# Side-chain substitutions in a helical minibinder against bacterial glutaredoxin

The target was a bacterial glutaredoxin with the sequence: MSQPEITIYSTLVCPYCVAAKNFLKSKNLEWKEIRIDLDPAEREKMMARAKRTSVPQIFVGDVHVGGYDDMMALHREGKFEPLLAGSKE

The starting design was a 92-residue minibinder with the sequence: SELERAIRLIELLFEELREMRREFREAAKRGKGAELLLEGFEELRENVEDFFRRMRGDDPELIELKREFREMFNEVFEEGKRIVEALKRRRQ

Here is the predicted structure of the unmutated complex.
Amino acid sequence: MSQPEITIYSTLVCPYCVAAKNFLKSKNLEWKEIRIDLDPAEREKMMARAKRTSVPQIFVGDVHVGGYDDMMALHREGKFEPLLAGSKE
Amino acid sequence: SELERAIRLIELLFEELREMRREFREAAKRGKGAELLLEGFEELRENVEDFFRRMRGDDPELIELKREFREMFNEVFEEGKRIVEALKRRRQ
Repeated sequence: MSQPEITIYSTLVCPYCVAAKNFLKSKNLEWKEIRIDLDPAEREKMMARAKRTSVPQIFVGDVHVGGYDDMMALHREGKFEPLLAGSKE
Repeated sequence: SELERAIRLIELLFEELREMRREFREAAKRGKGAELLLEGFEELRENVEDFFRRMRGDDPELIELKREFREMFNEVFEEGKRIVEALKRRRQ
């Protein structure tokens, strides 16, 4: 019954970060939040993993979802939920 | 409703602005980290305006909340700039 961990790279006062977290909360999903405005090393890790400099950057396990608009596009296409079911024991 | 959701999201952003102000003040006391917090602030402004544009509606309460948010955003940003400038002067 394990699920891949959802990771959000974020900063304070980031409206699309707030929107992304609010969406996940509305689906009763939990996430790990990594604040890059407090941690330069995590900012560099985000840029290396995502090949992007902007927040939010959302991962499900090792899968790079992208930002808020990318997540919402996957959701509308019915492709977000399968990512959550990707772990097997 | 959509209006209630929009108001809730702006209220959450207000909470984060208050936290940002607190974090600037803590960074000032430590003497580090204020520049990192300030570095992204102009990009955040652009993202906020884009977010507000995508919130459709002419409701007076929503319009006033956006105005109030912009005002506080600018106050926090100006405080952050003053903190960074003060810390730079102390290095002289």

The site centred on the target loop T11–C14 and the adjoining helical residues P15, Y16, V18, A19 and N22, flanked by R35–P40, R43 and D69. The binder engaged it mainly through helices 1 and 2, with a small contribution from helix 3. Binding was never measured; all structures and outcomes were computed predictions. Each variant was compared with its parent, the best design up to that point.

## L9→I

With L9→I, the predicted association with the target deteriorated sharply. In helix 1, L9 had rested against target V18 and N22, whereas isoleucine reached only A19. Both side chains are hydrophobic and equal in size, so the loss probably reflected shape, as isoleucine branches closer to the backbone.

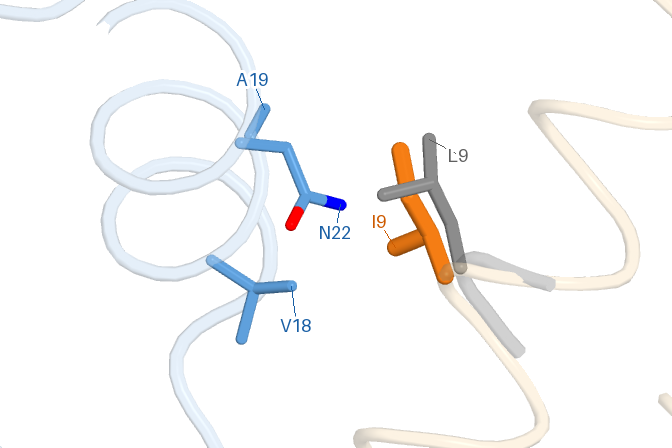
L9→I near target V18, A19 and N22, with the old side chain gray, the new one orange and target residues blue. Dashes in these pictures mark polar contacts in a single prediction; some don't hold up in repeat predictions, and the text doesn't count them.

## F51→W/F73→N

For F51→W/F73→N, predicted binding moved downward. Tryptophan in helix 2 kept the contacts of F51 with target P15 and Y16. In helix 3, asparagine lost the hold of F73 on target V13, which binder F41 now touched. Either the bulkier ring or the loss of a hydrophobic contact could have been responsible.

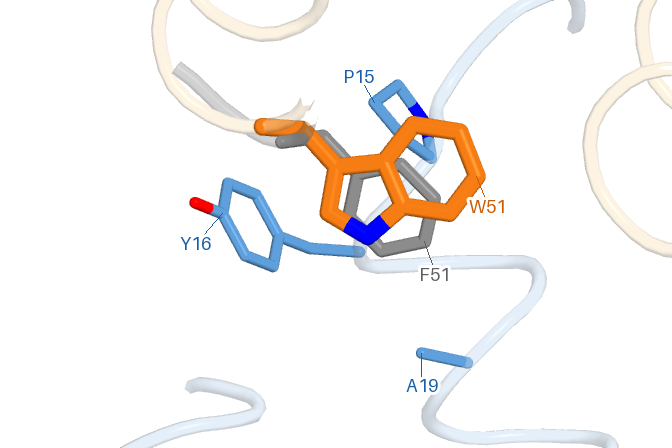
F51→W beside target P15, Y16 and A19.

## E23→Q/F51→L

The E23→Q/F51→L variant was predicted to bind far worse and was dropped. It could not be placed reliably on the target. In the parent, E23 in helix 1 formed a salt bridge with target R35, and F51 covered target P15 and Y16. Losing the charge, the aromatic ring or both may have mattered.

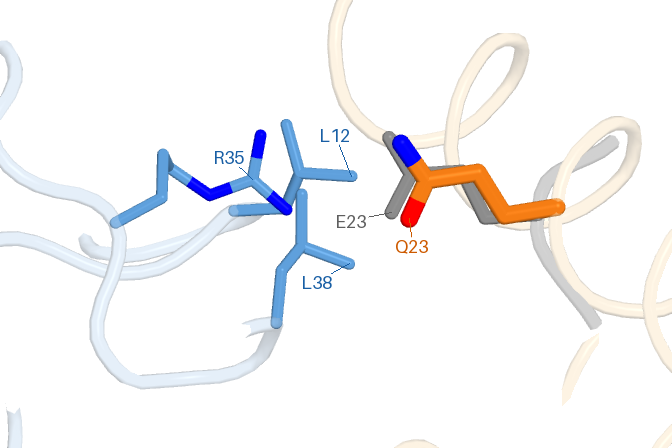
E23→Q beside target L12, R35 and L38.

## F51→V/R54→M

In the F51→V/R54→M variant, modelled recognition of the target was much poorer, and the bound arrangement was uncertain. R54 in helix 2 had lain against target Y16, hydrogen-bonded to it and paired with target D69. Methionine lacks the charged group for those polar interactions, while valine offers target P15 and Y16 less surface than phenylalanine.

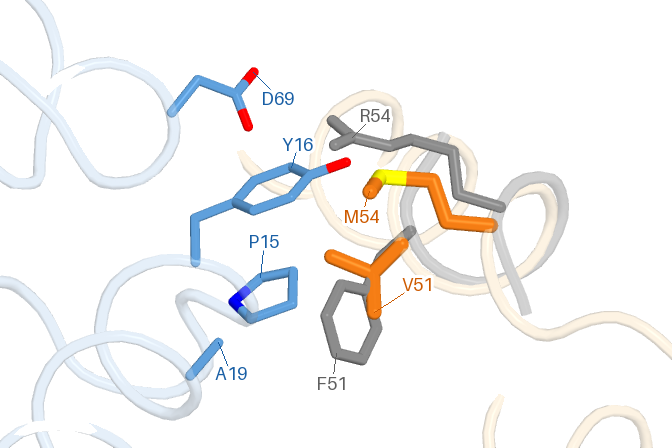
F51→V/R54→M laid onto the parent's pose, with target P15, Y16, A19 and D69.

## F51→M

For predicted binding, F51→M was about neutral, and the parent was retained. Methionine preserved the contacts with target P15 and Y16, although binder L9 lost touch with target N22. A long, flexible hydrophobic side chain could apparently stand in for the ring.

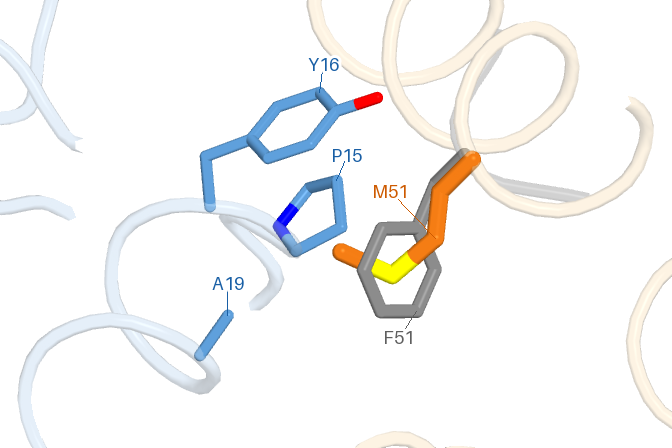
F51→M beside target P15, Y16 and A19.

## L36→Q/F51→V

With L36→Q/F51→V, the computed association weakened greatly, leaving no dependable model of the complex. L36 in helix 2 had contacted target D37, L38 and P40, and glutamine made this position polar. A second large loss involving F51→V cast suspicion on valine without isolating its effect.

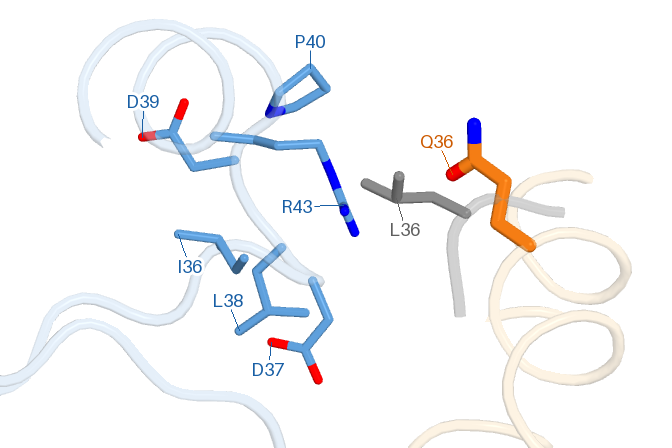
L36→Q beside target I36–P40 and R43.

## N47→S/V48→S

N47→S/V48→S moved predicted binding upward, and this variant became the parent. In helix 2, residue 47 only grazed target P15 and Y16 both before and after. V48 had packed against target P15, whereas S48 lightly brushed V13 and P15. These contacts did not explain the gain, though smaller side chains may have let the helix settle more comfortably.

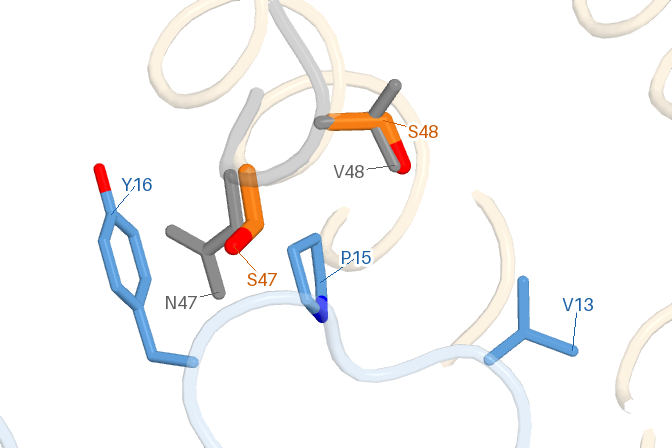
N47→S/V48→S beside target V13, P15 and Y16.

## M20→R/F51→V

The M20→R/F51→V variant was discarded, with far weaker predicted binding and no trustworthy placement on the target. M20 in helix 1 had covered target L12 and V13, a hydrophobic pair likely to suit arginine poorly. However, F51→V also removed the ring that met target P15, Y16 and A19 in this parent, so the effects were confounded.

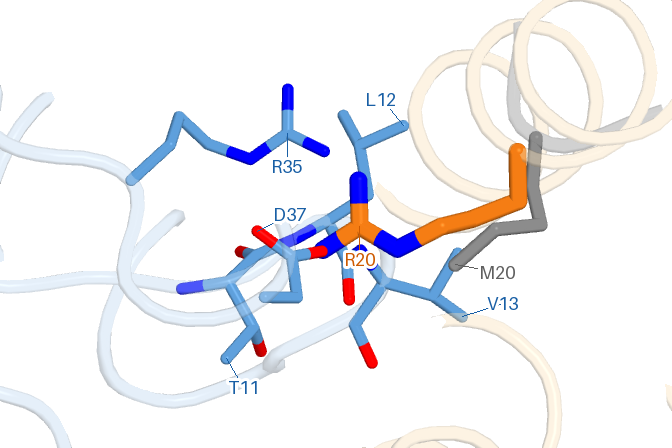
M20→R laid onto the parent's pose, with target T11, L12, V13, R35 and D37.

## L12→Q/L44→D

In the L12→Q/L44→D variant, predicted recognition was better, and both substitutions were carried forward. In helix 1, Q12 kept the leucine's contact with target V18 and added a hydrogen bond to target N22. In helix 2, L44 had lain against target V13 and C14; aspartate still touched V13 and formed hydrogen bonds to its backbone and to target T11.

Nearby, binder L9 traded target N22 for V18 and A19, binder L13 lost target V13, and the hydrogen bond from binder E16 moved from the backbone of target V13 to that of C14. The polar replacements plausibly helped because each found a partner while retaining some packing, although their separate contributions were unknown.

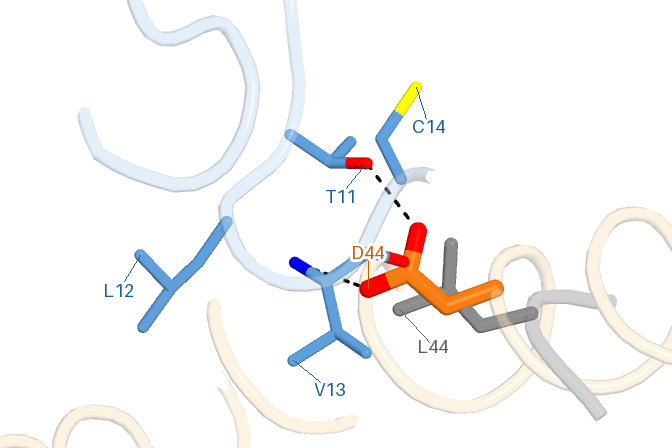
L44→D beside target T11, L12, V13 and C14.

## L17→R/R54→I

For modelled binding, L17→R/R54→I was strongly detrimental, and no well-defined complex emerged. Arginine put a charge in helix 1 where L17 had met the nonpolar target V13. Isoleucine could reproduce neither the hydrogen bond of R54 to target Y16 nor its salt bridge with target D69. Either change could account for the loss.

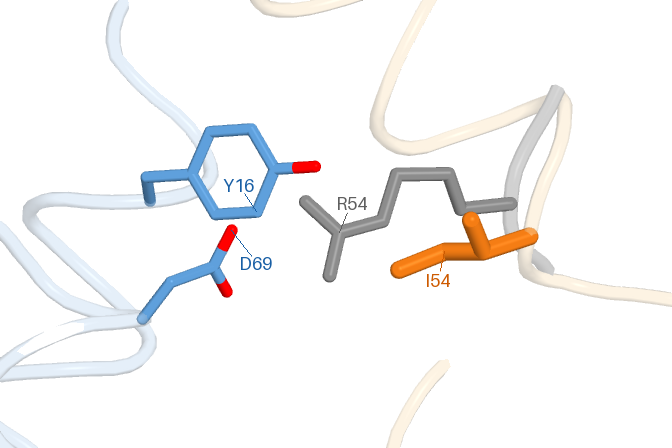
R54→I beside target Y16 and D69.

## L17→V/F69→R

With L17→V/F69→R, the predicted association deteriorated. Residue 17 still contacted target V13, but in helix 3 the packing of F69 against V13 gave way to a glancing approach by arginine to target V13 and P15. Elsewhere, binder L9 and L37 lost contacts while E16, D44 and F51 gained some. Poorer hydrophobic cover of target V13 was one possible cause.

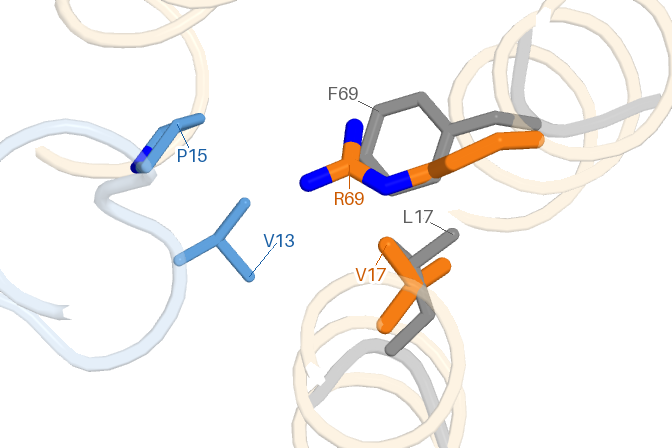
L17→V/F69→R beside target V13 and P15.

## S48→Y/F51→E

For S48→Y/F51→E, computed binding fell steeply. Tyrosine pressed against target P15, which serine had only skimmed, while E51 kept P15 but lost target Y16. Binder E16 also lost its hydrogen bond to the target C14 backbone. A carboxylate probably suited the proline and tyrosine rings poorly, although bulk at position 48 may have contributed.

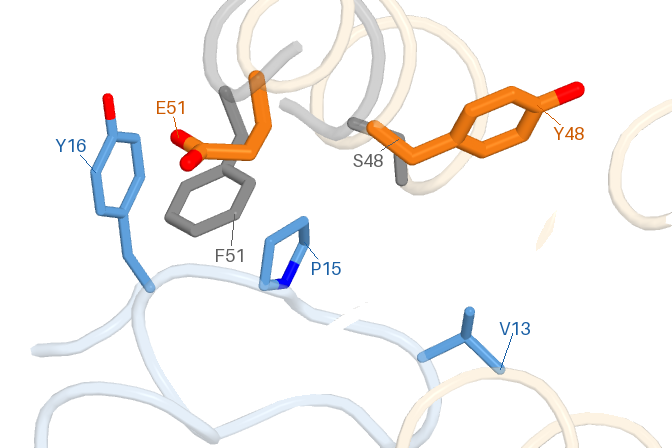
S48→Y/F51→E beside target V13, P15 and Y16.

## E16→A

The E16→A variant was predicted to bind better and was kept as the new parent. Alanine in helix 1 preserved the contacts with target L12 and V13 but gave up the hydrogen bond to the target C14 backbone. Binder D44 gained contact with C14, and binder E23 lost contact with target L12. The glutamate's hydrogen bond may not have repaid the cost of burying a charge against a loop already engaged by D44; alanine also favors helix formation.

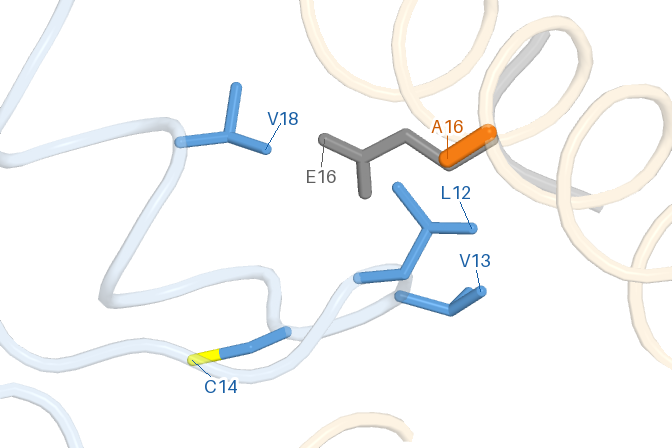
E16→A beside target L12, V13, C14 and V18.

## L37→N/D44→W

In the L37→N/D44→W variant, predicted recognition was far poorer, and the binder's position was unresolved. L37 in helix 2 had leaned on target D37 and L38, and asparagine offered less hydrophobic surface. Tryptophan removed a negative charge lying near target D37, but with it the carboxylate that bonded to target T11 and the V13 backbone. Its bulk may also have crowded the loop.

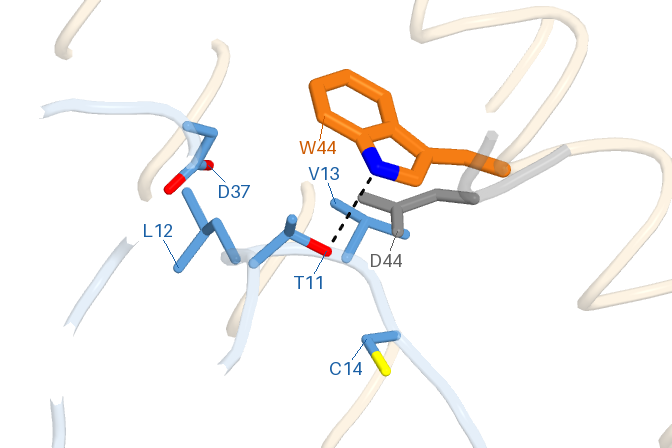
D44→W beside target T11–C14 and D37.

## S48→P/F69→L

For predicted binding, S48→P/F69→L was highly detrimental. S48 had contacted target P15 in this parent, and F69 target V13; neither replacement held a steady contact, and the binder shifted on the target. Proline, which lacks a backbone amide hydrogen, may have distorted helix 2, though the smaller side chain at 69 could also have mattered.

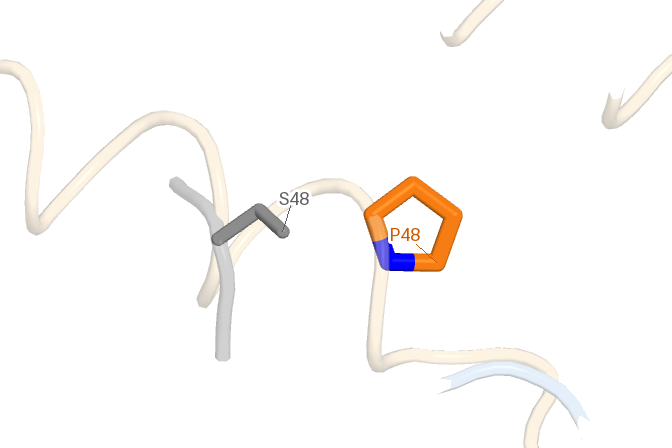
S48→P, with the parent laid onto the variant's pose and no target residue near enough to draw.

## L36→M

With L36→M, the modelled association seemed to hold, and the parent stayed unchanged. Leucine had spanned target D37 through P40, and methionine kept all of these except L38. This stretch of loop appeared to accept another hydrophobic side chain of similar size.

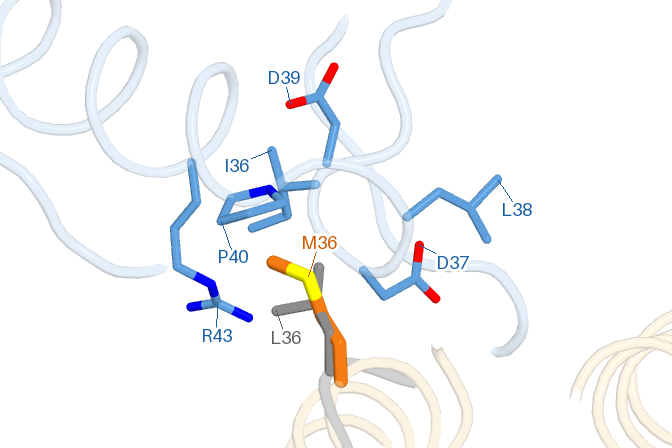
L36→M beside target I36–P40 and R43.

## E19→D/E43→K

E19→D/E43→K moved predicted binding in no clear direction and was not adopted. The shorter D19 in helix 1 still touched target L12. Charge reversal at binder position 43 in helix 2 removed the salt bridge with target R43, but binder E39 formed one instead, which may have compensated.

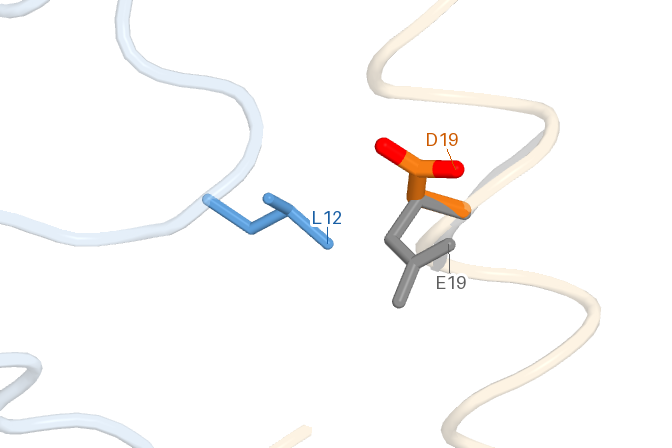
E19→D beside target L12.

## F41→R

The F41→R variant was expected to bind worse and was set aside. In helix 2, packing of F41 against target V13 was exchanged for a salt bridge with target D37. Binder M20 also lost target L12, and binder L36 lost target D37 and D39. The new ion pair apparently did not make up for the lost packing.

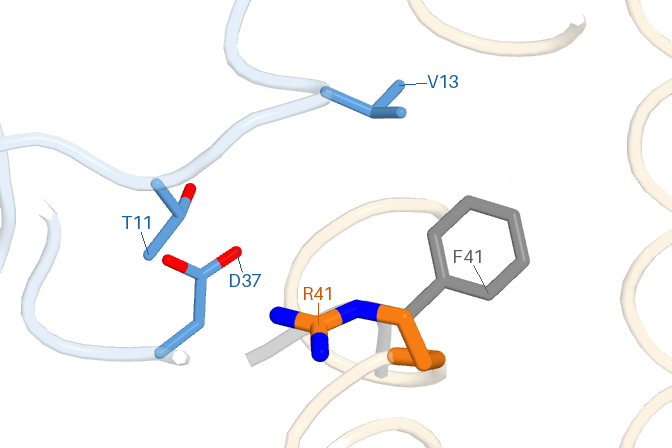
F41→R beside target T11, V13 and D37.

## L36→W

In the L36→W variant, predicted recognition was intact but no better, so leucine was retained. Tryptophan kept target L38 and P40 while losing D37 and D39. Binder L37 gained a backbone-to-backbone hydrogen bond with target D37, and binder E39 met target R43, suggesting that this flank could adjust to a larger residue.

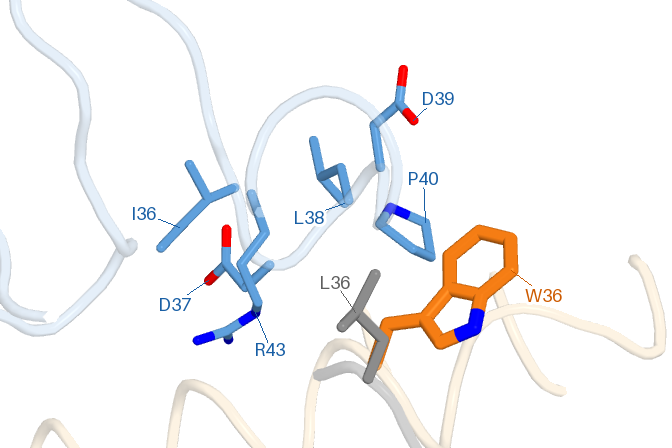
L36→W beside target I36–P40 and R43.

## The final design and the preferences of the site

The best design carried L12→Q/E16→A/L44→D/N47→S/V48→S and was predicted to bind far better than the starting design, with a confidently modelled interface.

Its sequence was: SELERAIRLIEQLFEALREMRREFREAAKRGKGAELLLEGFEEDRESSEDFFRRMRGDDPELIELKREFREMFNEVFEEGKRIVEALKRRRQ

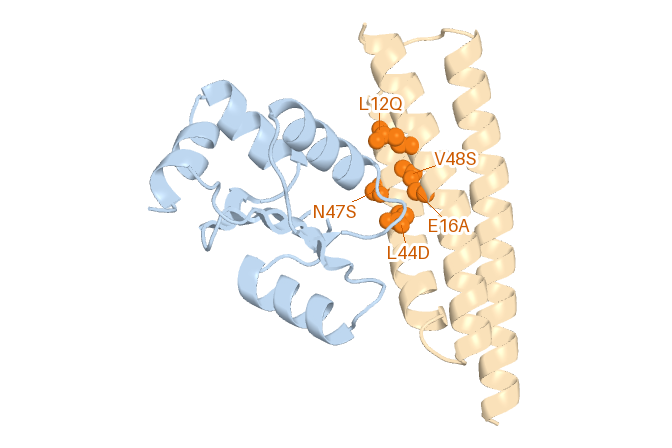
The final complex, with the target pale blue, the binder pale orange and side chains that differ from the start as orange spheres.

The predictions favored a hydrophobic enclosure around target V13, supplied by binder A16, L17, M20, F41 and F69. Every variant that put arginine into this group fared worse, although only F41→R was tested alone. Alanine was preferred to glutamate at 16. Along the target helix, leucine was much preferred to isoleucine at binder position 9, and L13 lay against target P15. Facing target P15 and Y16, position 51 accepted phenylalanine or methionine, whereas valine, leucine, glutamate and tryptophan appeared only in paired substitutions that lost ground.

Polar side chains were favored where they had suitable partners: Q12 with target N22 and D44 with target T11 and the V13 backbone, introduced together. Serines at 47 and 48 were likewise favored as a pair. Binder D50 and R54 bonded to target Y16, R54 to target D69, and E23 to target R35; variants replacing R54 or E23 fared far worse, always alongside another change. Positions 19, 36 and 43 tolerated the replacements tried.

The predictions thus favored preserving the packing on target V13, P15 and Y16 and the polar contacts around it. They argued against trading that packing for charge and, on the weaker evidence of paired substitutions, against bulky residues at binder positions 44 and 48 or proline at 48.